A protein surface that mixes hydrophobic side chains, charges and exposed backbone poses a chemical problem: a binder must cover the oily parts while making up for the water it strips from the polar ones. Here the surface is formed by several helices and a loop of the HTH-type transcriptional regulator YxaF from Amycolatopsis, and its partner is a 78-residue minibinder.

Target sequence: MDAQAVAVTEQGRRTRDAIVGTAADLMYTHGVAATSIDKVLKACGAGKSQMYHYFKNKDQLVDAVIGYYLDHILSAQPALDELADWPDFDRWAEQVLDIHRGPSGPVACPLGNVTGELGDDPRIAELLDKAYRTWEGKLARGLHVLRDKGKLRADADPERLAQLAMVCLQGGLQMAHVRRDITPLEDGLRLAIAHLRQHAPTSGDDV

Starting binder sequence: MGEAKRKLAELIEEAERYVKERFEIGSFPLRMSMARARQLIGAGREAKSEEEALKLYKKLRKALIKVIDRYEDREALQ

Computed backbone of the complex, before any changes:
Amino acid sequence: MDAQAVAVTEQGRRTRDAIVGTAADLMYTHGVAATSIDKVLKACGAGKSQMYHYFKNKDQLVDAVIGYYLDHILSAQPALDELADWPDFDRWAEQVLDIHRGPSGPVACPLGNVTGELGDDPRIAELLDKAYRTWEGKLARGLHVLRDKGKLRADADPERLAQLAMVCLQGGLQMAHVRRDITPLEDGLRLAIAHLRQHAPTSGDDV
Amino acid sequence: MGEAKRKLAELIEEAERYVKERFEIGSFPLRMSMARARQLIGAGREAKSEEEALKLYKKLRKALIKVIDRYEDREALQ
């Protein structure tokens, strides 16, 4: 593949990414319903033929935006791919908190925004459920590693525990955002990790 | 030789200003990308060896390129 062919391939990738990223920003700020295809194209400088080359309709664009939100959320939490011992869960919690520190305070979760606007649509609800299960799955994988190492009880359910940790995180974040106060998120993450640690083997379990 | 720690320190100073100016006004997706850069800035300040500094320099440079690329894509929105 010569250099010109590589550049053309990279150009095509940049155009699709620009459309999705622009849509994601507009939808985060104004909502999905208020964000038309025409507004997205004007904002990113793409044409209608370019848009319809990648996406048949707005629904397909929204599908890509949900994936884009998840990918960006996970990219700020690299500890999720490195969970191998209990301190790594504390490091993960710190990565989540660091996103929400600053003079502007905690920000709304974009998946939560879509849930509030479109969660009654069964197709969107299915996509959101898949996104949250992907996120939960990274936690569960880490808990499986701990169980394999004997650092989590053999009878513990990693998937159930990861789901509960997500409930704590999402509830804490929603309250932190509403209140402009990171404390509920700190408390939610602390509660989640404390609950996970209750499933570690006790040092005196057989003695 | 000794160059990695110096290059990392120089990159950290520029990166911190760049990210700080944009983190508070960025969209949520852009804020996620900048959060990774902030994490690498923090780790870079704690680098203890030339080998660690070189690894962190490369990671931070890569993360900043992603942030800059996305920021340039968003200038049409302003």

All structures and binding effects below are predictions from modelled interfaces, not measurements. Replacements are always in the binder, and each trial is built on, and compared with, the best design so far.

## Trial 1: A35G

Ala35, in the binder's second helix, rests against target Ile99. Replacing it with glycine is predicted to be harmful, and the binder can no longer be placed reliably on the target. Glycine removes the contacting methyl group and tends to loosen helices, either of which could explain the loss. Alanine stays.

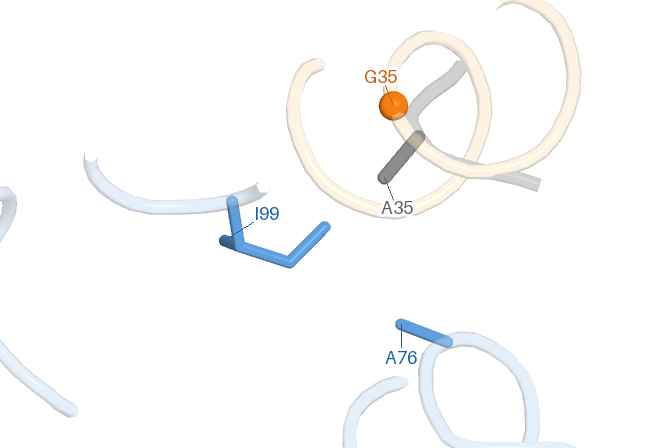
A35G near target Ala76 and Ile99, with the old side chain in gray, the new one in orange and target residues in blue. The close-ups each come from a single predicted structure, whose polar contacts are dashed; the text counts only contacts that most of the models share.

## Trial 2: S27F, S33N and L77M

Binder loop residue Ser27 hydrogen-bonds to target Asp25, Ser33 in the second helix grazes target His72, and Leu77 in the third lies against target Ala43. The combination is predicted to be harmless, but brings no gain and is not kept. Phe27 meets Asp25 without the hydrogen bond, Asn33 remains peripheral, and Met77 also reaches target Thr22 and Leu26. Small gains and losses may cancel.

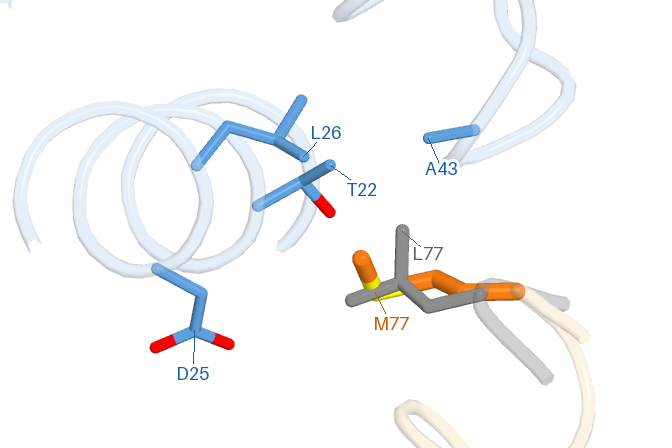
L77M with target Thr22, Asp25, Leu26 and Ala43.

## Trial 3: F28Y, R36N and R74V

In the binder's second helix, Phe28 sits among target Tyr28, Ile73, Val107 and Pro110, and Arg36 leans on target Pro78. Arg74, in the third, brushes target Asp25. These replacements are predicted to make little difference, and none is adopted. The new tyrosine preserves the ring's contacts and adds target Cys109, while Asn36 and Val74 make little or no contact. There appears to be room for a hydroxyl on the ring.

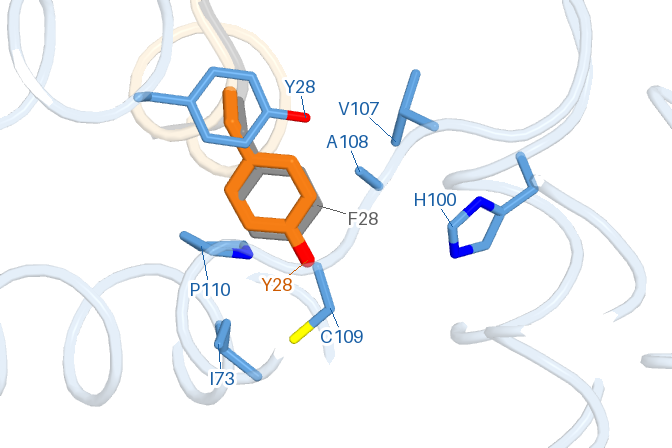
F28Y among target Tyr28, Ile73, Val107, Cys109 and Pro110.

## Trial 4: M32A

Met32 extends from the second helix to target His72, Ile73, Ala76 and Ile99. Shortening it is predicted to be helpful, and M32A is carried forward. Ala32 only skims His72 and Ala76, but binder Phe28 now reaches target Ile99. Methionine may have crowded the interface, keeping the neighboring ring from settling in.

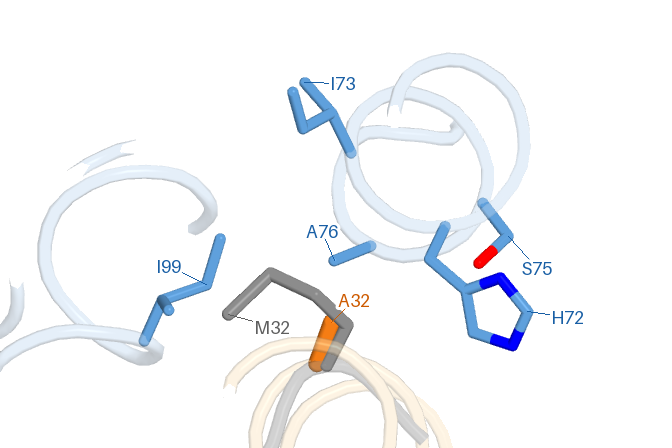
M32A facing target His72, Ile73, Ala76 and Ile99.

## Trial 5: S27K and D73Y

Binder Ser27 hydrogen-bonds to target Asp25, whereas Asp73, in the binder's third helix, has no consistent partner. The predicted effect is harmful, so both replacements are dropped. Lys27 lies against target Tyr28, and Tyr73 meets target Thr15 and Ala18, hydrogen-bonding to the former. The binder shifts, however, and its Glu24 loses its hydrogen bonds to target Ser104. The new contacts may not repay that displacement.

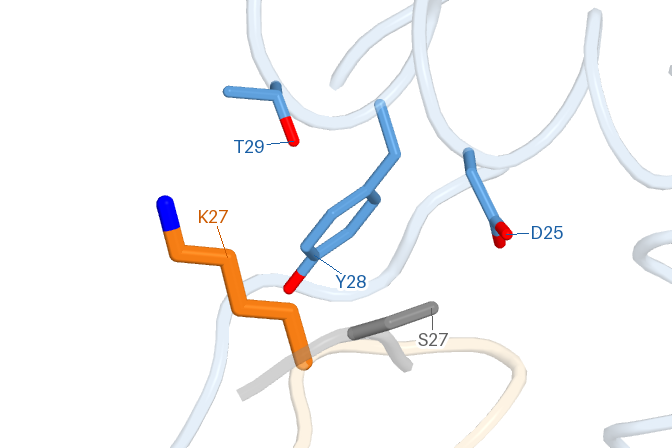
S27K beside target Asp25, Tyr28 and Thr29.

## Trial 6: E24W and R38N

Glu24, in the binder's loop, contacts target Gly102 and Pro103 and hydrogen-bonds to Ser104. Arg38, in the second helix, lightly touches target Asp98 and Arg101. This pair is predicted to be very harmful and is discarded. No reliable bound arrangement emerges. Lost polar contacts along the target loop could contribute, but the two effects cannot be separated.

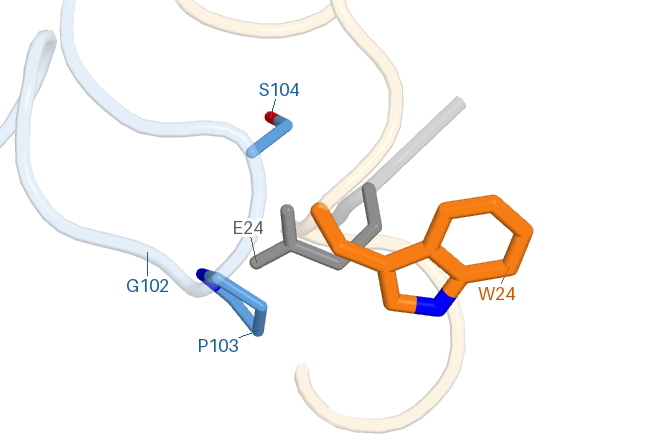
E24W at target Gly102, Pro103 and Ser104.

## Trial 7: E24D, A35G and I65N

Binder Glu24 bonds to target Ser104, Ala35 meets target Ile99, and Ile65 in the third helix makes no lasting target contact. Together the replacements are predicted to be very harmful, and none is retained. The binder's placement becomes uncertain. A35G was unfavorable alone and probably contributes, while the roles of the other two are unresolved.

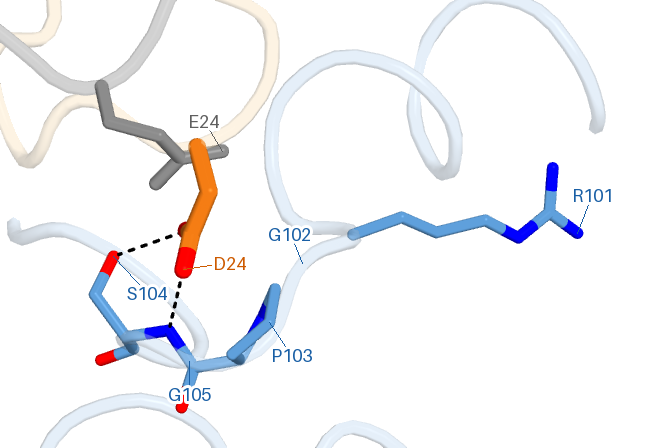
E24D beside the target loop from Arg101 to Gly105.

## Trial 8: R70D and D73R

These replacements swap charges about one turn apart on the third helix. In the best design so far, Arg70 hydrogen-bonds to the backbone of target Gly21 and forms a salt bridge with target Asp25, while Asp73 is unengaged. The swap is predicted to be very helpful and joins M32A.

Arg73 takes over the Gly21 and Asp25 interactions and hydrogen-bonds to target Tyr68, while Asp70 bonds to target Tyr68 and His72. Binder Lys66 also engages target Asp71 and Ser75, although binder Glu24 and Ser27 lose some hydrogen bonding. The likely advantage is that both swapped positions now face complementary groups.

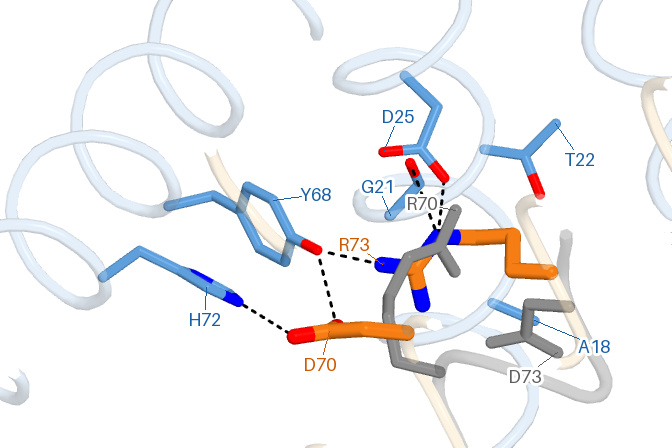
R70D and D73R with target Gly21, Thr22, Asp25, Tyr68 and His72.

## Trial 9: E24W, A32V and K66R

Binder Glu24 now only grazes the target loop, and Ala32 rests on target His72. Lys66, in the third helix, contacts target Asp71, His72 and Ser75. The set is predicted to be harmless, without earning a place in the design. Trp24 bonds through its backbone to target Ser104, Val32 still meets His72, and Arg66 keeps the Asp71 salt bridge but loses Ser75. Some packing around binder Phe28 and Pro29 is lost as other contacts form along the target loop. Tryptophan at 24 thus seems tolerable in this setting.

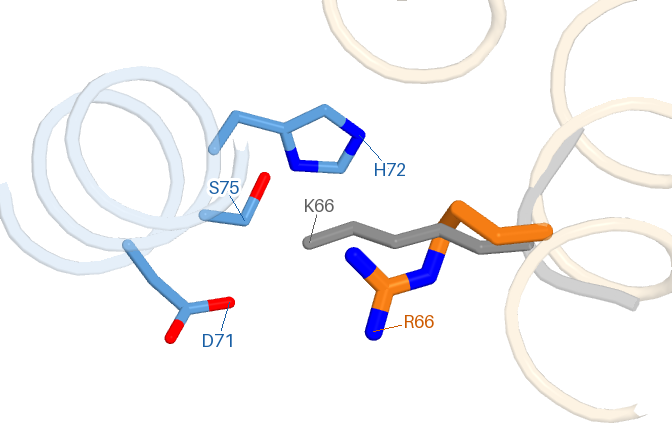
K66R near target Asp71, His72 and Ser75.

## Trial 10: R31E, R36Y and K66T

Arg31, in the second helix, hydrogen-bonds to the backbone of target Ile99, His100 and Gly105. Binder Arg36 touches target Pro78, and Lys66 pairs with target Asp71. Changing all three is predicted to be very harmful, so they stay as they were. Tyr36 lies against target Ser75 and Pro78, but Glu31 and Thr66 hardly reach the target. Glutamate cannot donate hydrogen bonds to backbone carbonyls and may repel them, and the lost salt bridge could add to the cost.

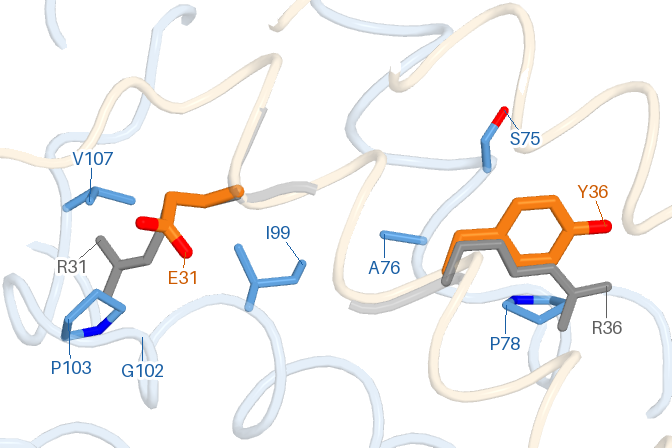
R31E and R36Y with target Ser75, Pro78, Ile99, Gly102, Pro103 and Val107.

## Trial 11: F23E, E24Q and R74I

In the binder's loop, Phe23 has no regular partner and Glu24 skims target Gly102 to Ser104. Binder Arg74 just reaches target Asp25. The trio is predicted to be helpful and is carried forward. Glu23 and Gln24 both settle against target Pro103, the Gln24 backbone bonds to target Ser104, and Ile74 remains marginal. A closer fit between the loops is a plausible cause, though no single replacement can take the credit.

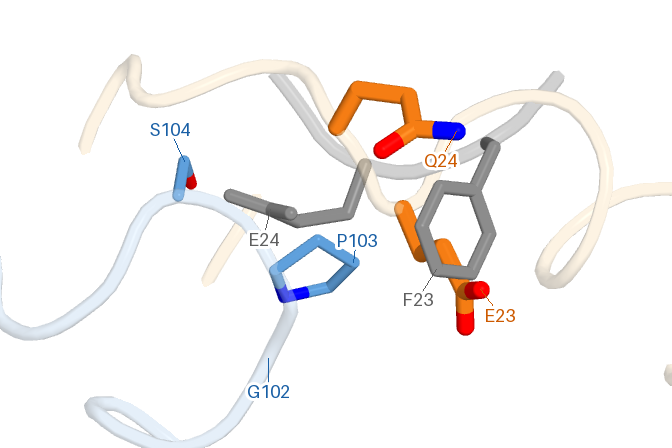
F23E and E24Q beside target Gly102, Pro103 and Ser104.

## Trial 12: Q24M, R31L and D69W

Binder Gln24 contacts target Pro103 and Ser104, Arg31 bonds to the target backbone nearby, and Asp69 in the third helix has no stable contact. The net effect is predicted to be neutral, and the design is left unchanged. Met24 loosens its contact, Leu31 retains only target Val107, and Trp69 reaches target Arg14. New packing may offset the missing hydrogen bonds, so arginine at 31 appears replaceable in some combinations.

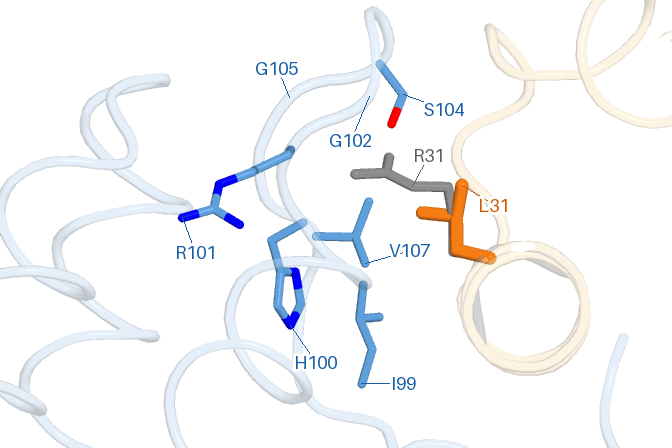
R31L near target Ile99, His100, Arg101, Ser104, Gly105 and Val107.

## Trial 13: F28W

Binder Phe28 is surrounded by target Tyr28, Ile73, Ile99, Val107 and Pro110. Enlarging the ring is predicted to be very harmful, and phenylalanine stays. Tryptophan touches the same residues, but binder Asp70 loses its bond to target Tyr68, and binder Arg31 and Gln39 lose some packing. The bulkier ring probably disturbs the fit elsewhere.

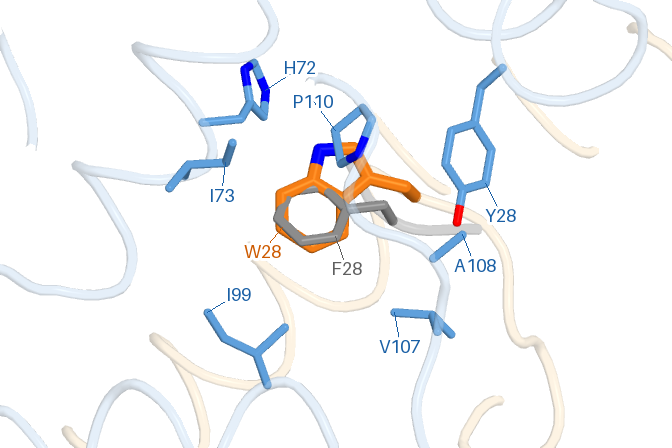
F28W among target Tyr28, Ile73, Ile99, Val107 and Pro110.

## Trial 14: F28A

The same Phe28, in its largely hydrophobic pocket, is now cut back to a methyl group. This is predicted to be very harmful and is rejected. Ala28 still meets target Tyr28, Val107 and Pro110 but falls short of Ile73 and Ile99, probably leaving the pocket underfilled.

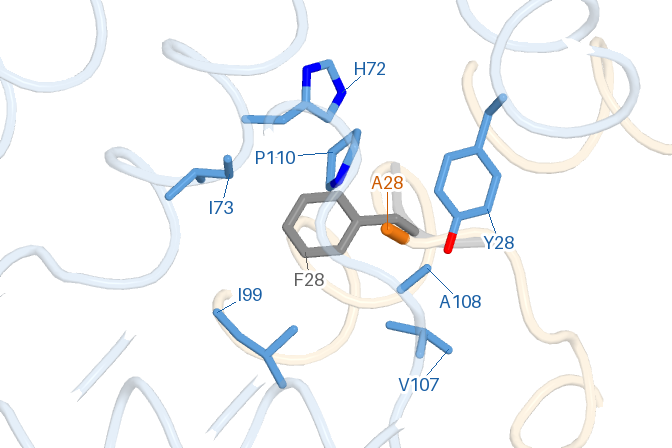
F28A with target Tyr28, Ile73, Ile99, Val107 and Pro110.

## Trial 15: R17E, G26N and L56Y

Binder Arg17 and Leu56, in the first and third helices, have no persistent target partners, and loop residue Gly26 brushes target Tyr28, Ser104 and Val107. The replacements are predicted to be harmless but offer no reason to keep them. The new residues are just as peripheral, which likely explains the tolerance, although binder Arg31 sheds some contacts.

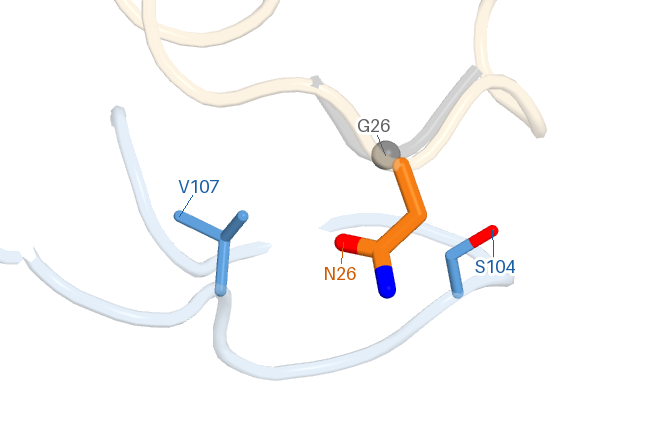
G26N near target Ser104 and Val107.

## Trial 16: F28D and P29V

Binder Phe28 fills its pocket, and the adjacent Pro29 lies against target Tyr68 and His72. Replacing both is predicted to be very harmful, and the variant is set aside. It has no dependable bound position. Putting a charge among hydrophobic residues is a likely cost, and losing proline may also alter the start of the helix.

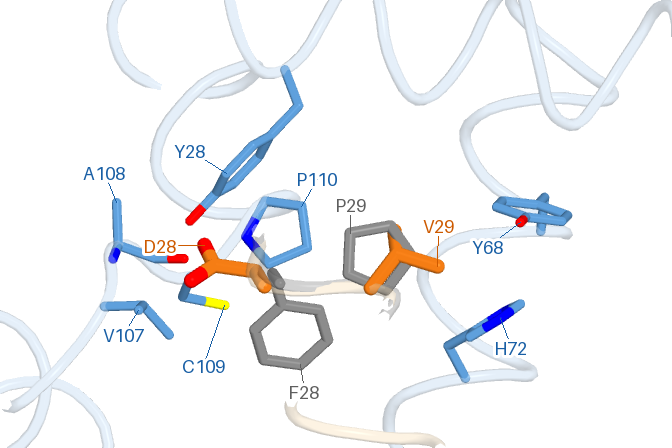
F28D and P29V laid onto the earlier design's pose, with target Tyr28, Tyr68, His72, Val107 and Pro110.

## Trial 17: Q24F and F28I

Binder Gln24 meets target Pro103 and Ser104, while the partners of Phe28 include target Ile73 and Ile99. The pair is predicted to be very harmful and is not adopted. Phe24 keeps the backbone bond to Ser104 but leaves Pro103, and Ile28 misses both target isoleucines. The resemblance to F28A suggests that hydrophobicity without the ring's reach is insufficient, though Q24F may contribute.

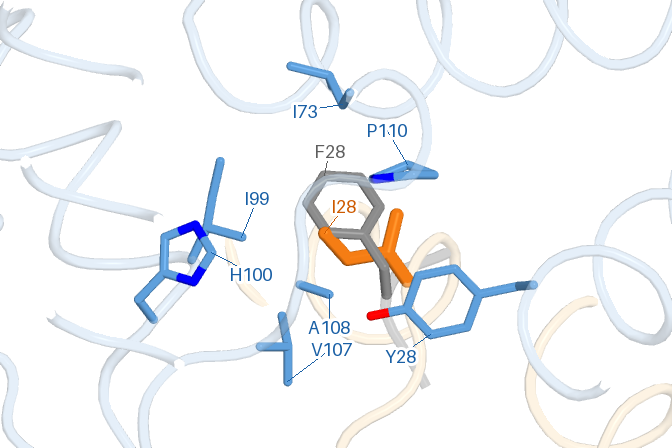
F28I among target Tyr28, Ile73, Ile99, Val107 and Pro110.

## What the target wants from a binder

The best design overall carries F23E, E24Q, M32A, R70D, D73R and R74I, and is predicted to bind far better than the start.

Final binder sequence: MGEAKRKLAELIEEAERYVKEREQIGSFPLRASMARARQLIGAGREAKSEEEALKLYKKLRKALIKVIDDYERIEALQ

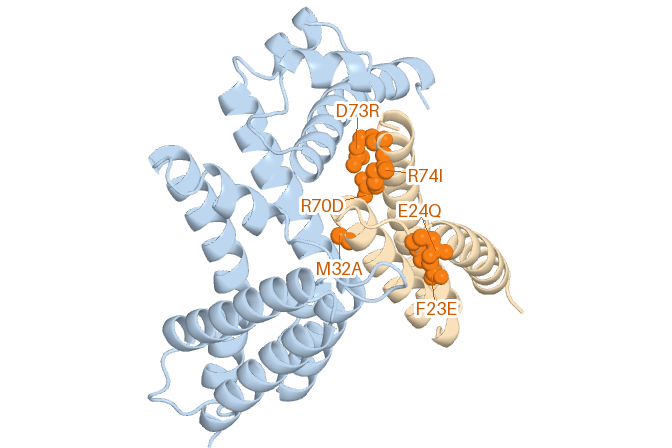
The final complex, with the target in pale blue, the binder in pale orange and side chains that differ from the start as orange spheres.

The predictions favor a phenylalanine-sized ring at binder position 28, reaching target Ile73 and Ile99. Tyrosine seems tolerated, whereas tryptophan and alanine are strongly disfavored, as are the combinations containing isoleucine or aspartate. Beside it, Pro29 covers target Tyr68 and His72. Small side chains suit the rest of this hydrophobic strip, with alanine preferred to methionine at 32 and to glycine at 35.

Around this center, the predictions favor matched polar groups, especially binder Asp70 and Arg73 together, facing target Asp25, Tyr68 and His72. Binder Arg31 supplies hydrogen bonds to the target backbone. Leucine is tolerated there in one combination, but a negative charge looks risky. Binder Glu23 and Gln24 fit against target Pro103, although position 24 accepts other residues depending on context. Bulk added merely to touch more of the target brings no predicted gain in these trials, and is best avoided where it could displace the central ring or the polar contacts around it.